# Reading an interface step by step: a minibinder against a universal stress protein

The target is a universal stress protein, Sll1388-like, from Veneridae; the sequence shown may be one domain of it.

Target: MAEGNAQRKVLIAMDGSKHATGAFEWFVKNMYKDSDTVIMVYCAESGDNLIQFSQLENPSVIPTMIAEHDKEVQKVLQTIDDIAKKHKVEHTVERLHQPAGESIVKAARDHKADIIVCGTRGLGVIRRTIMGSVSDYIVHHSHVPVLVCKLEDVTSE

Starting binder: MSRERRAYFIFFYLPPKPDGPRVVRLNSSDGNTLEIERKGKVTPVPVPSIKAAVEKIEELLAER

A model of the two together, with the target as the first chain:
């Protein structure tokens, strides 16, 4: 029998960047519990630009462009799945659609997540929150606690 | 061999409660200090480890 209703549900926003991966890794190292259910979401870029370009130029390339976009999305989803498996985290992976902030908050509500985890690419002074537009939206619209992790890169040698 | 400092700035944004914290900050790159913001007032709490910081954060979340 499963452990019942006490499981914490954690929604982690993944965008394929090192910032999002860093946020996931920090959460796993410092806050993750074996009883957690982790929902990893990726909001893929829209394919609308591909369609608009093809309508203006050469429509015969549209199927190839759509197929390449889909392959890129699947690679990101597979990478996310691989990252979670490497850390031995029980998880699901879900693709979301733009706009990213709204879709992430909606997914957290729909899954009854208890916490949202995201990374941000902005750098700023150490004490202030510097956030990209997606994490800013999530912070202001979330009904649950939001963990925002900032990984400050230093030059690698 | 550690050559690169990787700074993690952790912000917990909590849904509003009249007497509860709004933001809890942890800077793990320069010593471990937990900063708890309530009604615009920031109270620094030195913590001996990231584990201790996380335990305190989880206590604050449970008080909701």
């Amino acid at each position: 029998m499963a452990e019942g209703n006490a499981q914490r549900k954690v929604l982690i926003a993944m965008d394929g960047s090192k910032h999002a991966t860093g946020a996931f890794e920090w959460f796993v190292k410092n806050m993750y519990k074996d009883s957690d259910t982790v929902i990893m979401v990726y909001c893929a870029e829209s394919g609308d630009n591909l369609i608009q370009f093809s309508q203006l130029e050469n429509p015969s390339v549209i199927p190839t462009m759509i197929a390449e976009h889909d392959k890129e999305v699947q690679k990101v989803l597979q990478t996310i799945d691989d990252i979670a498996k490497k850390h031995k985290v029980e998880h699901t992976v879900e693709r979301l659609h733009q706009p990213a902030g709204e879709s992430i908050v909606k997914a957290a509500r729909d899954h009854k997540a208890d916490i949202i985890v995201c990374g941000t690419r902005g750098l700023g002074v150490i004490r202030r929150t510097i956030m990209g537009s997606v994490s800013d939206y999530i912070v202001h619209h979330s009904h649950v606690p939001v963990l925002v992790c900032k990984l400050e890169d230093v030059t690698s040698e | 061999m550690s050559r690169e400092r990787r700074a993690y700035f952790i912000f917990f944004y909590l849904p509003p409660k009249p007497d509860g914290p709004r933001v809890v900050r942890l800077n793990s790159s320069d010593g471990n200090t937990l900063e708890i913001e309530r009604k615009g007032k920031v109270t620094p709490v030195p913590v001996p480890s990231i584990k201790a910081a996380v335990e305190k954060i989880e206590e604050l979340l449970a008080e909701r």

Every structure and every outcome below is a model's computed opinion of the interface; nothing here was measured at the bench.

## 1. F9I

The first replacement was F9I, in the binder's first strand. F9 lay against the target's I126, K150 and E152, and its backbone hydrogen-bonded with K150. This step is computed to be neutral, so the starting design stayed the current lead. I9 kept the backbone bond and the contact with E152 but lost I126 and K150, while the neighboring F11 let go of the target's T129. Isoleucine is smaller than phenylalanine, which probably explains the reduced contact; the backbone bond may have helped hold the strand in place.

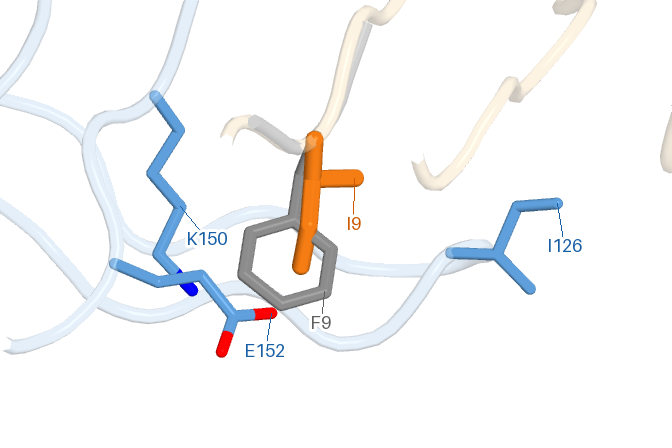
F9I in close-up, with the old side chain gray, the new one orange and the target's I126, K150 and E152 blue. The close-ups each come from a single predicted structure, whose polar contacts are dashed; the text counts only contacts that most of the models share.

## 2. F11Y, L14Q, E35M and L61Q

Four replacements were made together. F11, in strand 1, touched the target's T129 and shared a backbone hydrogen bond with V148. L14, at the end of that strand, and L61, in the helix, both rested on P145. E35, in strand 3, formed a salt bridge with R127. The combination is computed to be strongly unfavorable, and the lead did not change. The model could no longer place the binder with confidence, so there are no new contacts to read. Two greasy contacts with P145 and one charge pair were put at risk at once, a plausible cause, though this step cannot divide the blame.

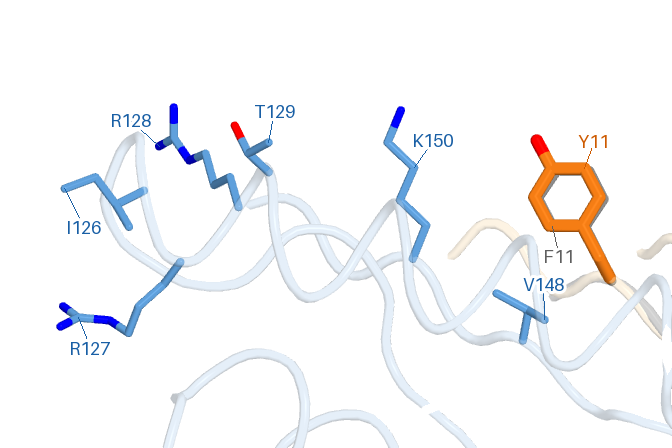
F11Y in close-up, with the target's I126, R127, R128, T129, V148 and K150.

## 3. F11Y

Here F11Y was tried alone on the same lead. As before, F11 touched T129 with its side chain and paired with V148 through its backbone. Computed to be neutral, the replacement was not carried forward. Y11 kept the backbone bond and lost the contact with T129. Tyrosine is also aromatic and close in size to phenylalanine, which may be why the exchange was tolerated. The result also suggests that F11Y by itself did not cause the failure in step 2.

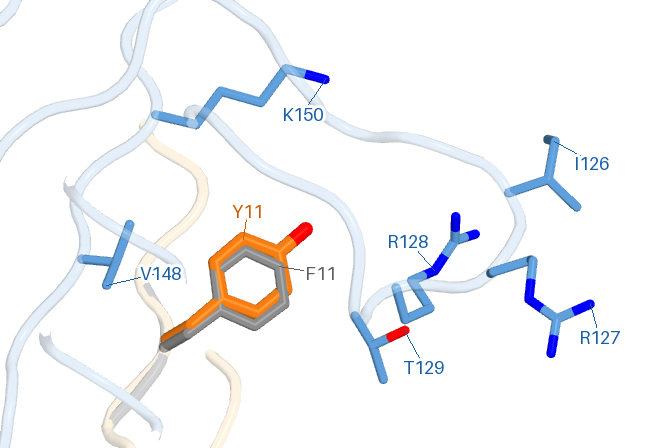
F11Y as a single replacement, with the target's I126, R127, R128, T129, V148 and K150.

## 4. I10L

I10 sits in the middle of strand 1, where its side chain met the target's W26, L147 and C149. The replacement was I10L, which keeps the size and greasiness of the side chain and changes only its branching. Its effect is computed to be neutral, and the lead stayed as it was. L10 reached the same three residues. With two side chains so alike in a nonpolar setting, a small effect is what one would expect.

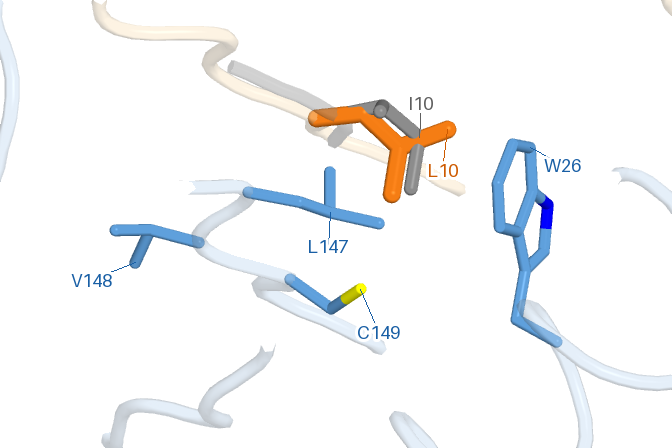
I10L in close-up, with the target's W26, L147, V148 and C149.

## 5. A7V

A7, in strand 1, met the target only through a backbone hydrogen bond with E152. A7V put a somewhat larger nonpolar side chain there. The model called the change neutral, and the lead was kept. V7 held the backbone bond and added a contact with the target's V154. The extra nonpolar contact is reasonable chemistry, but it was probably too small to matter on its own.

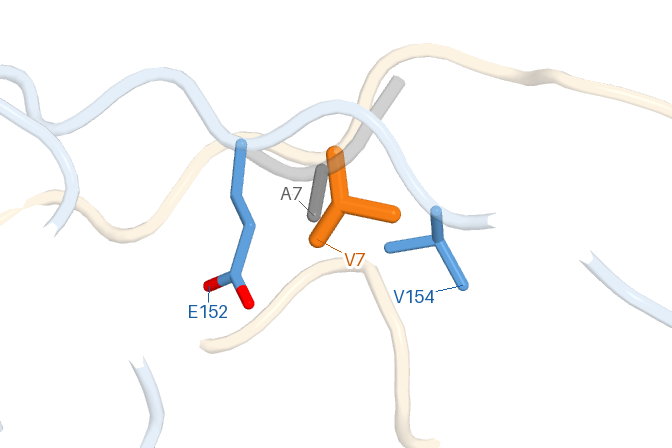
A7V in close-up, with the target's E152 and V154.

## 6. R5A, V54S, L61K and R64Q

This step changed both ends of the binder. R5, in strand 1, had only light contact with E152 and V154. V54, in the helix, nestled against the target's N30 and M31, and L61, further along that helix, lay on P145. R64, at the chain's end, had no lasting contact. Together the four are computed to be strongly unfavorable, leaving the lead in place. Again the model gave no trustworthy placement. Swapping two nonpolar helix residues for polar S54 and charged K61 likely weakened the helix's hold, but no single replacement can be singled out.

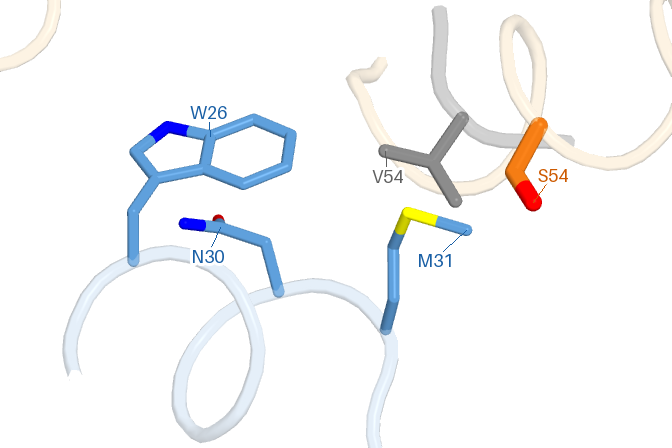
V54S in close-up, with the target's W26, N30 and M31.

## 7. F9W

Position 9 was revisited with F9W, still on the starting design. F9 touched I126, K150 and E152 and paired with K150 through its backbone. This larger aromatic side chain is computed to be neutral, and the lead stood. W9 kept the backbone bond but none of the side-chain contacts, while the binder's S28 gained a hydrogen bond to the target's W26. Since both a smaller and a larger residue were tolerated here, the side chain at position 9 seems to matter less than the backbone pairing.

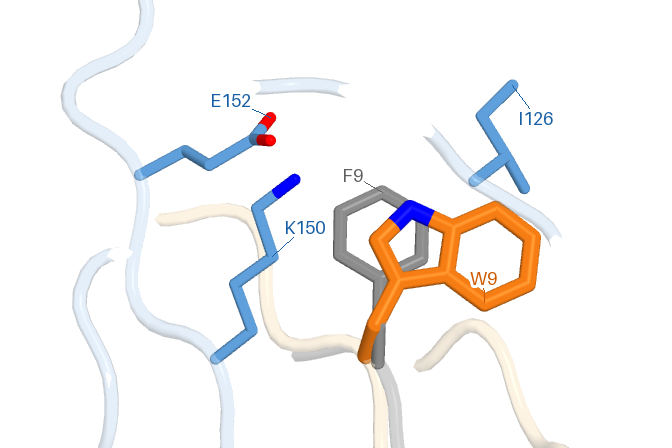
F9W in close-up, with the target's I126, K150 and E152.

## 8. A7N

A7N placed a polar side chain where A7 had offered only its backbone bond with E152. The outcome is computed to be neutral, with no change of lead. N7 kept that bond and made no side-chain contact. Nearby, F9 lost K150 and F11 lost T129. Valine and asparagine differ in polarity but are both modest in size, so this position appears to tolerate either character when the side chain is not large.

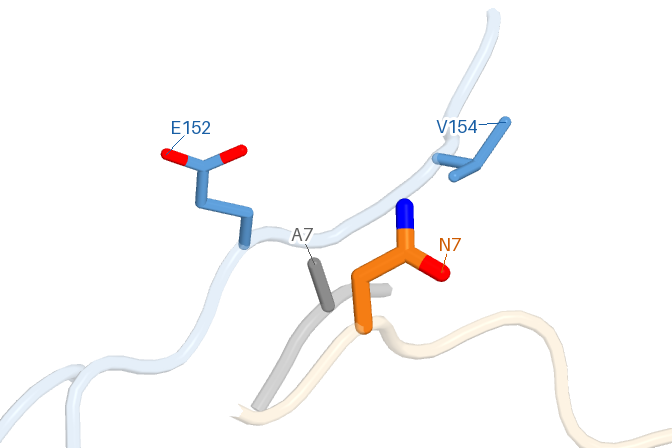
A7N in close-up, with the target's E152 and V154.

## 9. A7L, F9T, F12N and V42E

Three of these four replacements fell in strand 1. A7 and F9 made backbone bonds with E152 and K150, F9 also touched I126, K150 and E152, and F12 lay against M31 and L147. V42, in strand 4, had no lasting contact. The group is computed to be unfavorable, and the lead was retained. The binder shifted on the target: L7 now met W26 and L151, T9 met L147, and N12 met V139. The backbone bonds at 7 and 9 were gone. Leucine's greater bulk at position 7 and the polar N12 are both possible causes, and the step does not separate them.

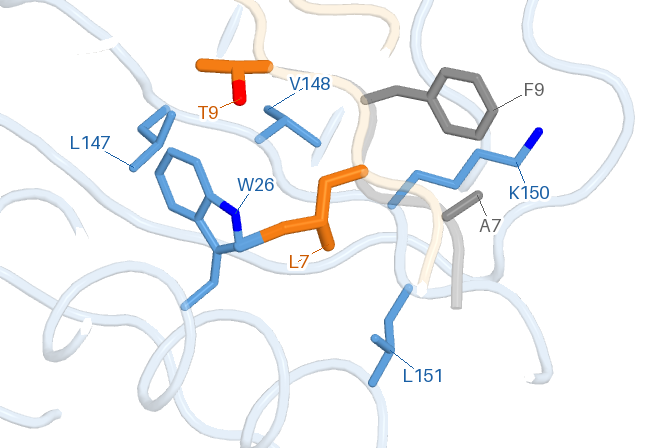
A7L and F9T, with the old binder laid onto the new pose and the target's W26, L147, V148, K150 and L151 shown.

## 10. R64K

R64 is the binder's final residue and had no lasting contact with the target. R64K exchanged one positive charge for another. As computed, the change is neutral, and the lead was unchanged. K64 made no lasting contact either. A like-for-like charge at a position away from the interface gives little reason to expect an effect.

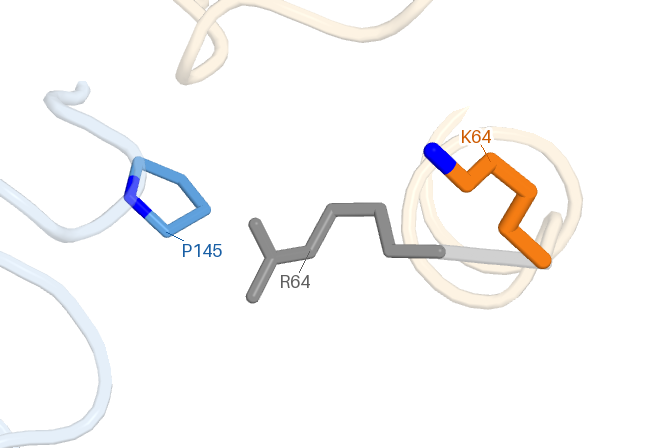
R64K in close-up, with the target's P145.

## 11. E4W

E4, near the start of strand 1, only brushed the target's V154. E4W replaced its negative charge with a large aromatic ring. Despite the size of that change, it is computed to be neutral, and the lead held. W4 settled against D153 and T155, while F11 lost its contact with T129. New contact at the edge may have been offset by losses elsewhere, though the contacts alone do not settle this.

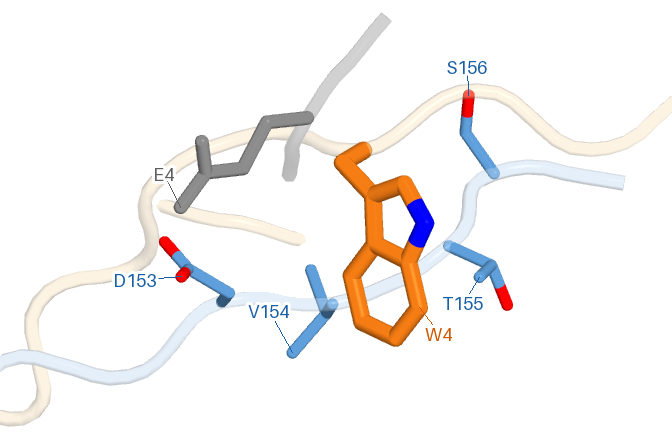
E4W in close-up, with the target's D153, V154, T155 and S156.

## 12. E4D, R6N, F9N and Y13I

All four replacements lay in strand 1. E4 grazed V154; R6 rested on L151; F9 touched I126, K150 and E152 and bonded with K150 through its backbone; Y13 touched V139 and V148 and bonded with V146 in the same way. The set is computed to be neutral, so the lead remained. D4 still grazed V154, N6 had only slight contact with D153, and N9 kept just its backbone bond. I13 preserved all of Y13's contacts, and F11 lost T129. The surviving backbone bonds may have kept the strand docked, but the contacts do not fully explain why so much side-chain loss cost so little.

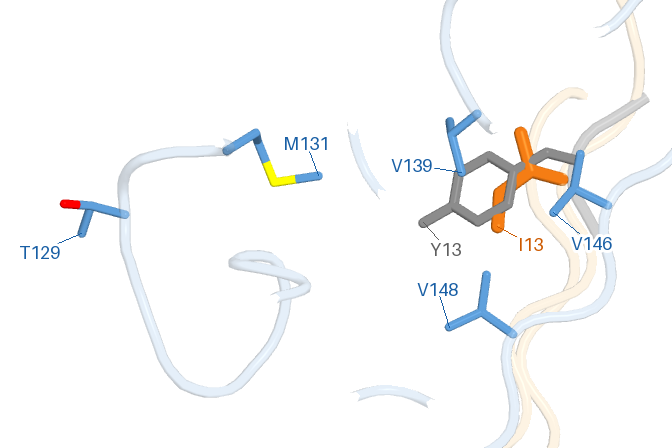
Y13I in close-up, with the target's T129, M131, V139, V146 and V148.

## 13. M1G, Y8L, F9I and F11Y

M1 had no lasting contact. Y8, in strand 1, lay against the target's W26 and L151. F9 and F11 had the contacts described in steps 1 and 3, where F9I and F11Y were tried singly. Together, the four are computed to be favorable, and this design became the current lead. L8 met W26 and C149, I9 kept its backbone bond and E152, and Y11 gained K150 and E152, including a hydrogen bond to E152. The binder's S28 and V54 also came against W26, while I50 lost N30. Since F9I and F11Y were neutral alone, Y8L or the combination probably matters, but Y8L was never isolated.

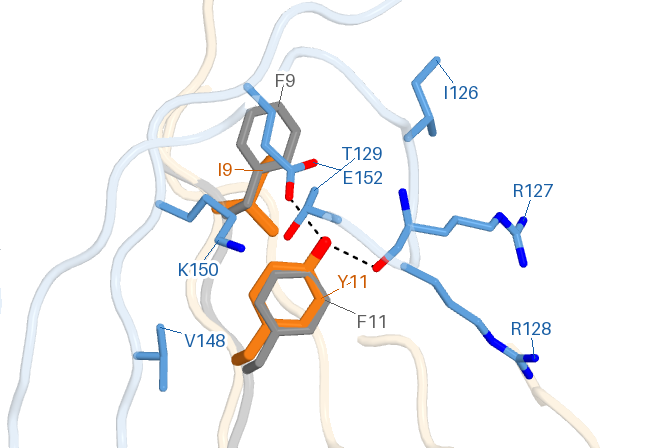
F9I and F11Y in close-up, with the target's I126, R127, R128, T129, V148, K150 and E152.

## 14. R6L

In the new lead, R6 touched L151 and formed a salt bridge with the target's D153. R6L removed the positive charge. The replacement is computed to be neutral and was not adopted. L6 still lay against D153 but had lost the salt bridge and L151, and the binder's P15 lost H143. The charge pair suits an acidic neighbor, yet it seems to contribute little that the rest of the interface cannot cover.

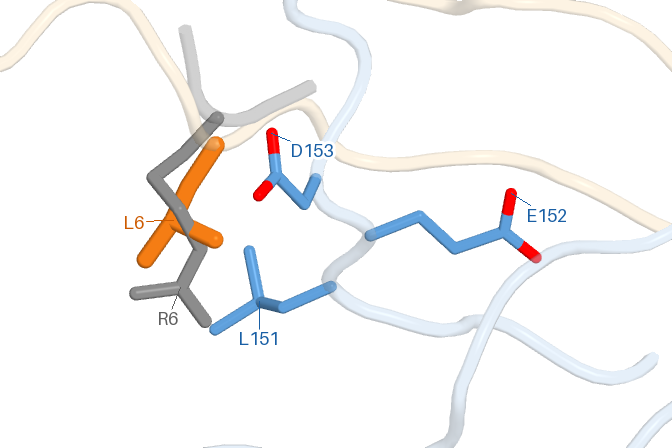
R6L in close-up, with the target's L151, E152 and D153.

## 15. R5M, A7L, Y13W and E35D

In this lead, R5 and A7 made backbone bonds with V154 and E152, and A7 also touched V154. Y13 met M131, V139 and V148 and paired with V146, while E35 had no lasting contact. The four replacements are computed to be unfavorable, so the lead from step 13 stayed. M5 spread over K18, H19, L151, E152 and D153, and L7 reached W26, C149 and L151. Meanwhile L8 lost W26 and C149, and W13 kept only V139 and its backbone bond. L7 may have taken space that L8 had used, although the other changes could also have contributed.

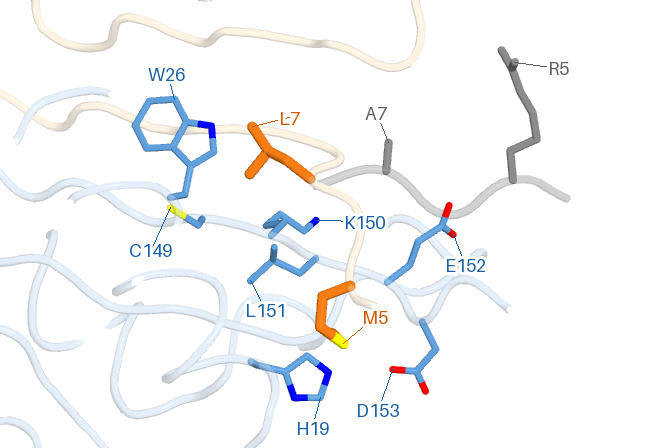
R5M and A7L, with the old binder laid onto the new pose and the target's H19, W26, C149, K150, L151, E152 and D153 shown.

## 16. F12L

F12, in strand 1, lay against the target's L147. F12L replaced its aromatic ring with a smaller, still nonpolar side chain. This single replacement is computed to be favorable and became the current lead. L12 kept L147, the binder's own L26 gained contact with the target's W26, and V54 lost M31. The smaller side chain may have let neighboring nonpolar residues sit better around W26.

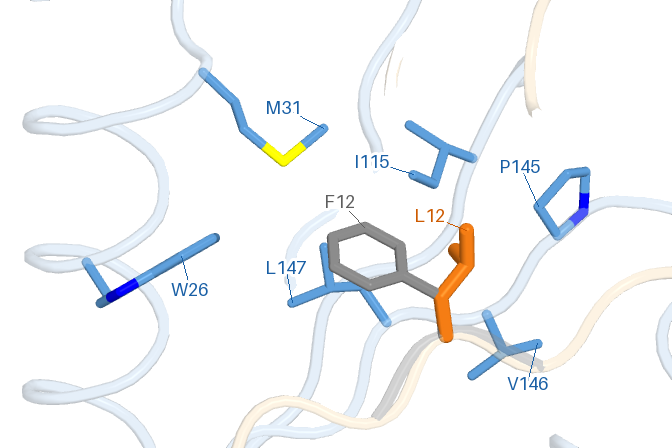
F12L in close-up, with the target's W26, M31, I115, P145, V146 and L147.

## 17. I10L

I10L was tried again, now on the lead carrying L8, I9, Y11 and L12. I10 touched W26, L147 and C149, as it had in step 4. This time the replacement is computed to be unfavorable, and the lead kept I10. L10 met the same three residues, but around it A7 lost V154, I9 lost E152 and Y11 lost K150, while L8 gained L151. The difference in branching may disturb the neighbors in this setting; position 10's own contacts do not explain the result.

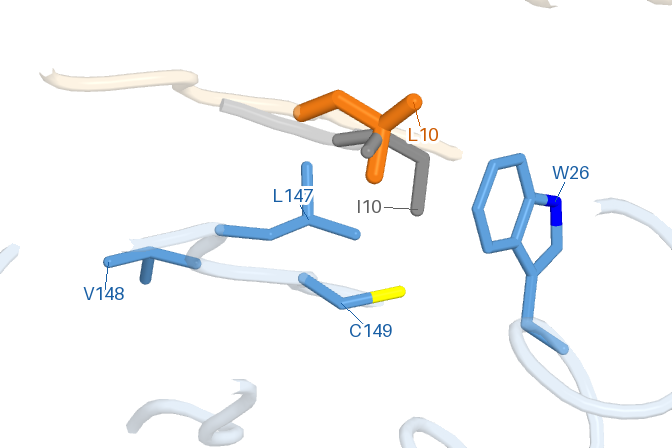
I10L on the later lead, with the target's W26, L147, V148 and C149.

## 18. E4T, R5Y, I9A and L26R

E4 brushed V154, and R5 paired with V154 through its backbone. I9 paired with K150 and touched E152, while L26, in strand 2, lay against the target's W26. Together the replacements are computed to be strongly unfavorable, and the lead was kept. T4 formed a backbone bond with V154, Y5 moved onto K18 and D153, A9 kept only its backbone bond, and R26 had no lasting contact. A7 lost both its bond with E152 and its contact with V154. Putting a charge in place of L26 beside an aromatic residue is a likely contributor, but not a proven sole cause.

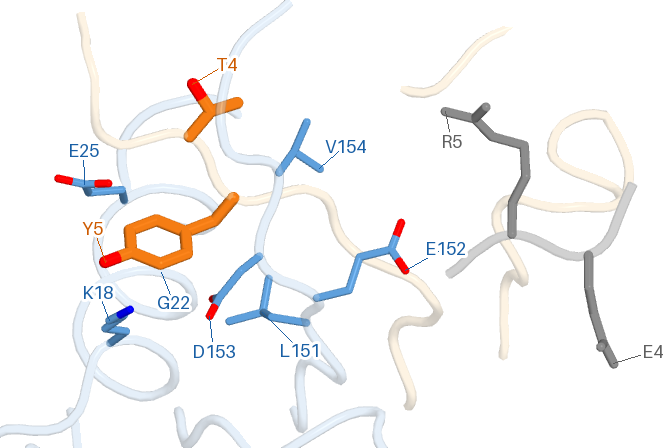
E4T and R5Y, with the old binder laid onto the new pose and the target's K18, G22, E25, L151, E152, D153 and V154 shown.

## The resulting design

The best design was the lead from step 16, which carries M1G, Y8L, F9I, F11Y and F12L. Compared with the starting binder, it is computed to be strongly favorable.

Final binder: GSRERRALIIYLYLPPKPDGPRVVRLNSSDGNTLEIERKGKVTPVPVPSIKAAVEKIEELLAER

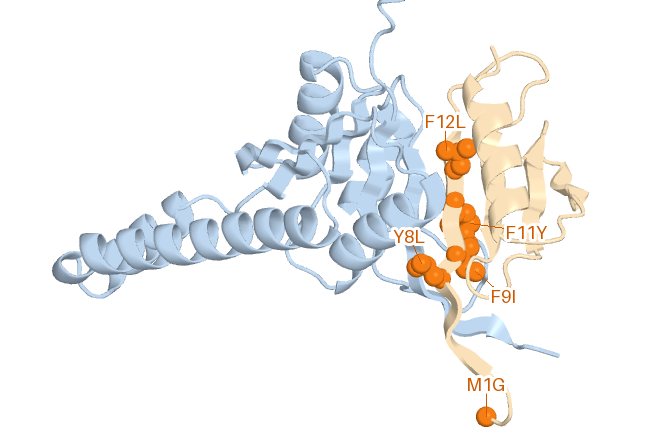
The whole final complex, with the target pale blue, the binder pale orange and the side chains that differ from the start as orange spheres.

## What this target wants from a binder

The predictions favor a binder whose first strand pairs with the target's stretch from V146 to V154. In the final model, positions 5, 7, 9, 11 and 13 supply the backbone bonds. Their side chains have some freedom: position 9 tolerated I and W alone, and position 11 accepted Y. Position 7 tolerated V and N, but L appeared there in two unfavorable groups, so a small or modest residue is the safer choice.

Positions 8, 10 and 12 face W26, L147 and C149 and call for nonpolar side chains. L at 12 has the clearest support, having been favorable alone. I at 10 is preferred over L in the later design, though not in the first. L at 8 arrived with other changes, so its support is weaker. L26 adds nonpolar contact with W26, and R there belonged to a strongly unfavorable group.

The helix appears to want nonpolar residues at 54, beside W26 and N30, and at 61, beside P145. Polar or charged replacements at 61 occurred in two strongly unfavorable groups, but never alone. E58 forms modelled salt bridges with the target's R8 and K33; it was not tested, and keeping its negative charge is simply sensible chemistry. The charge at position 6 appears optional.

What to avoid, then, is bulk at position 7 and polar or charged side chains where the binder meets W26 and P145. A replacement should also be judged again whenever its neighbors change, as I10L showed.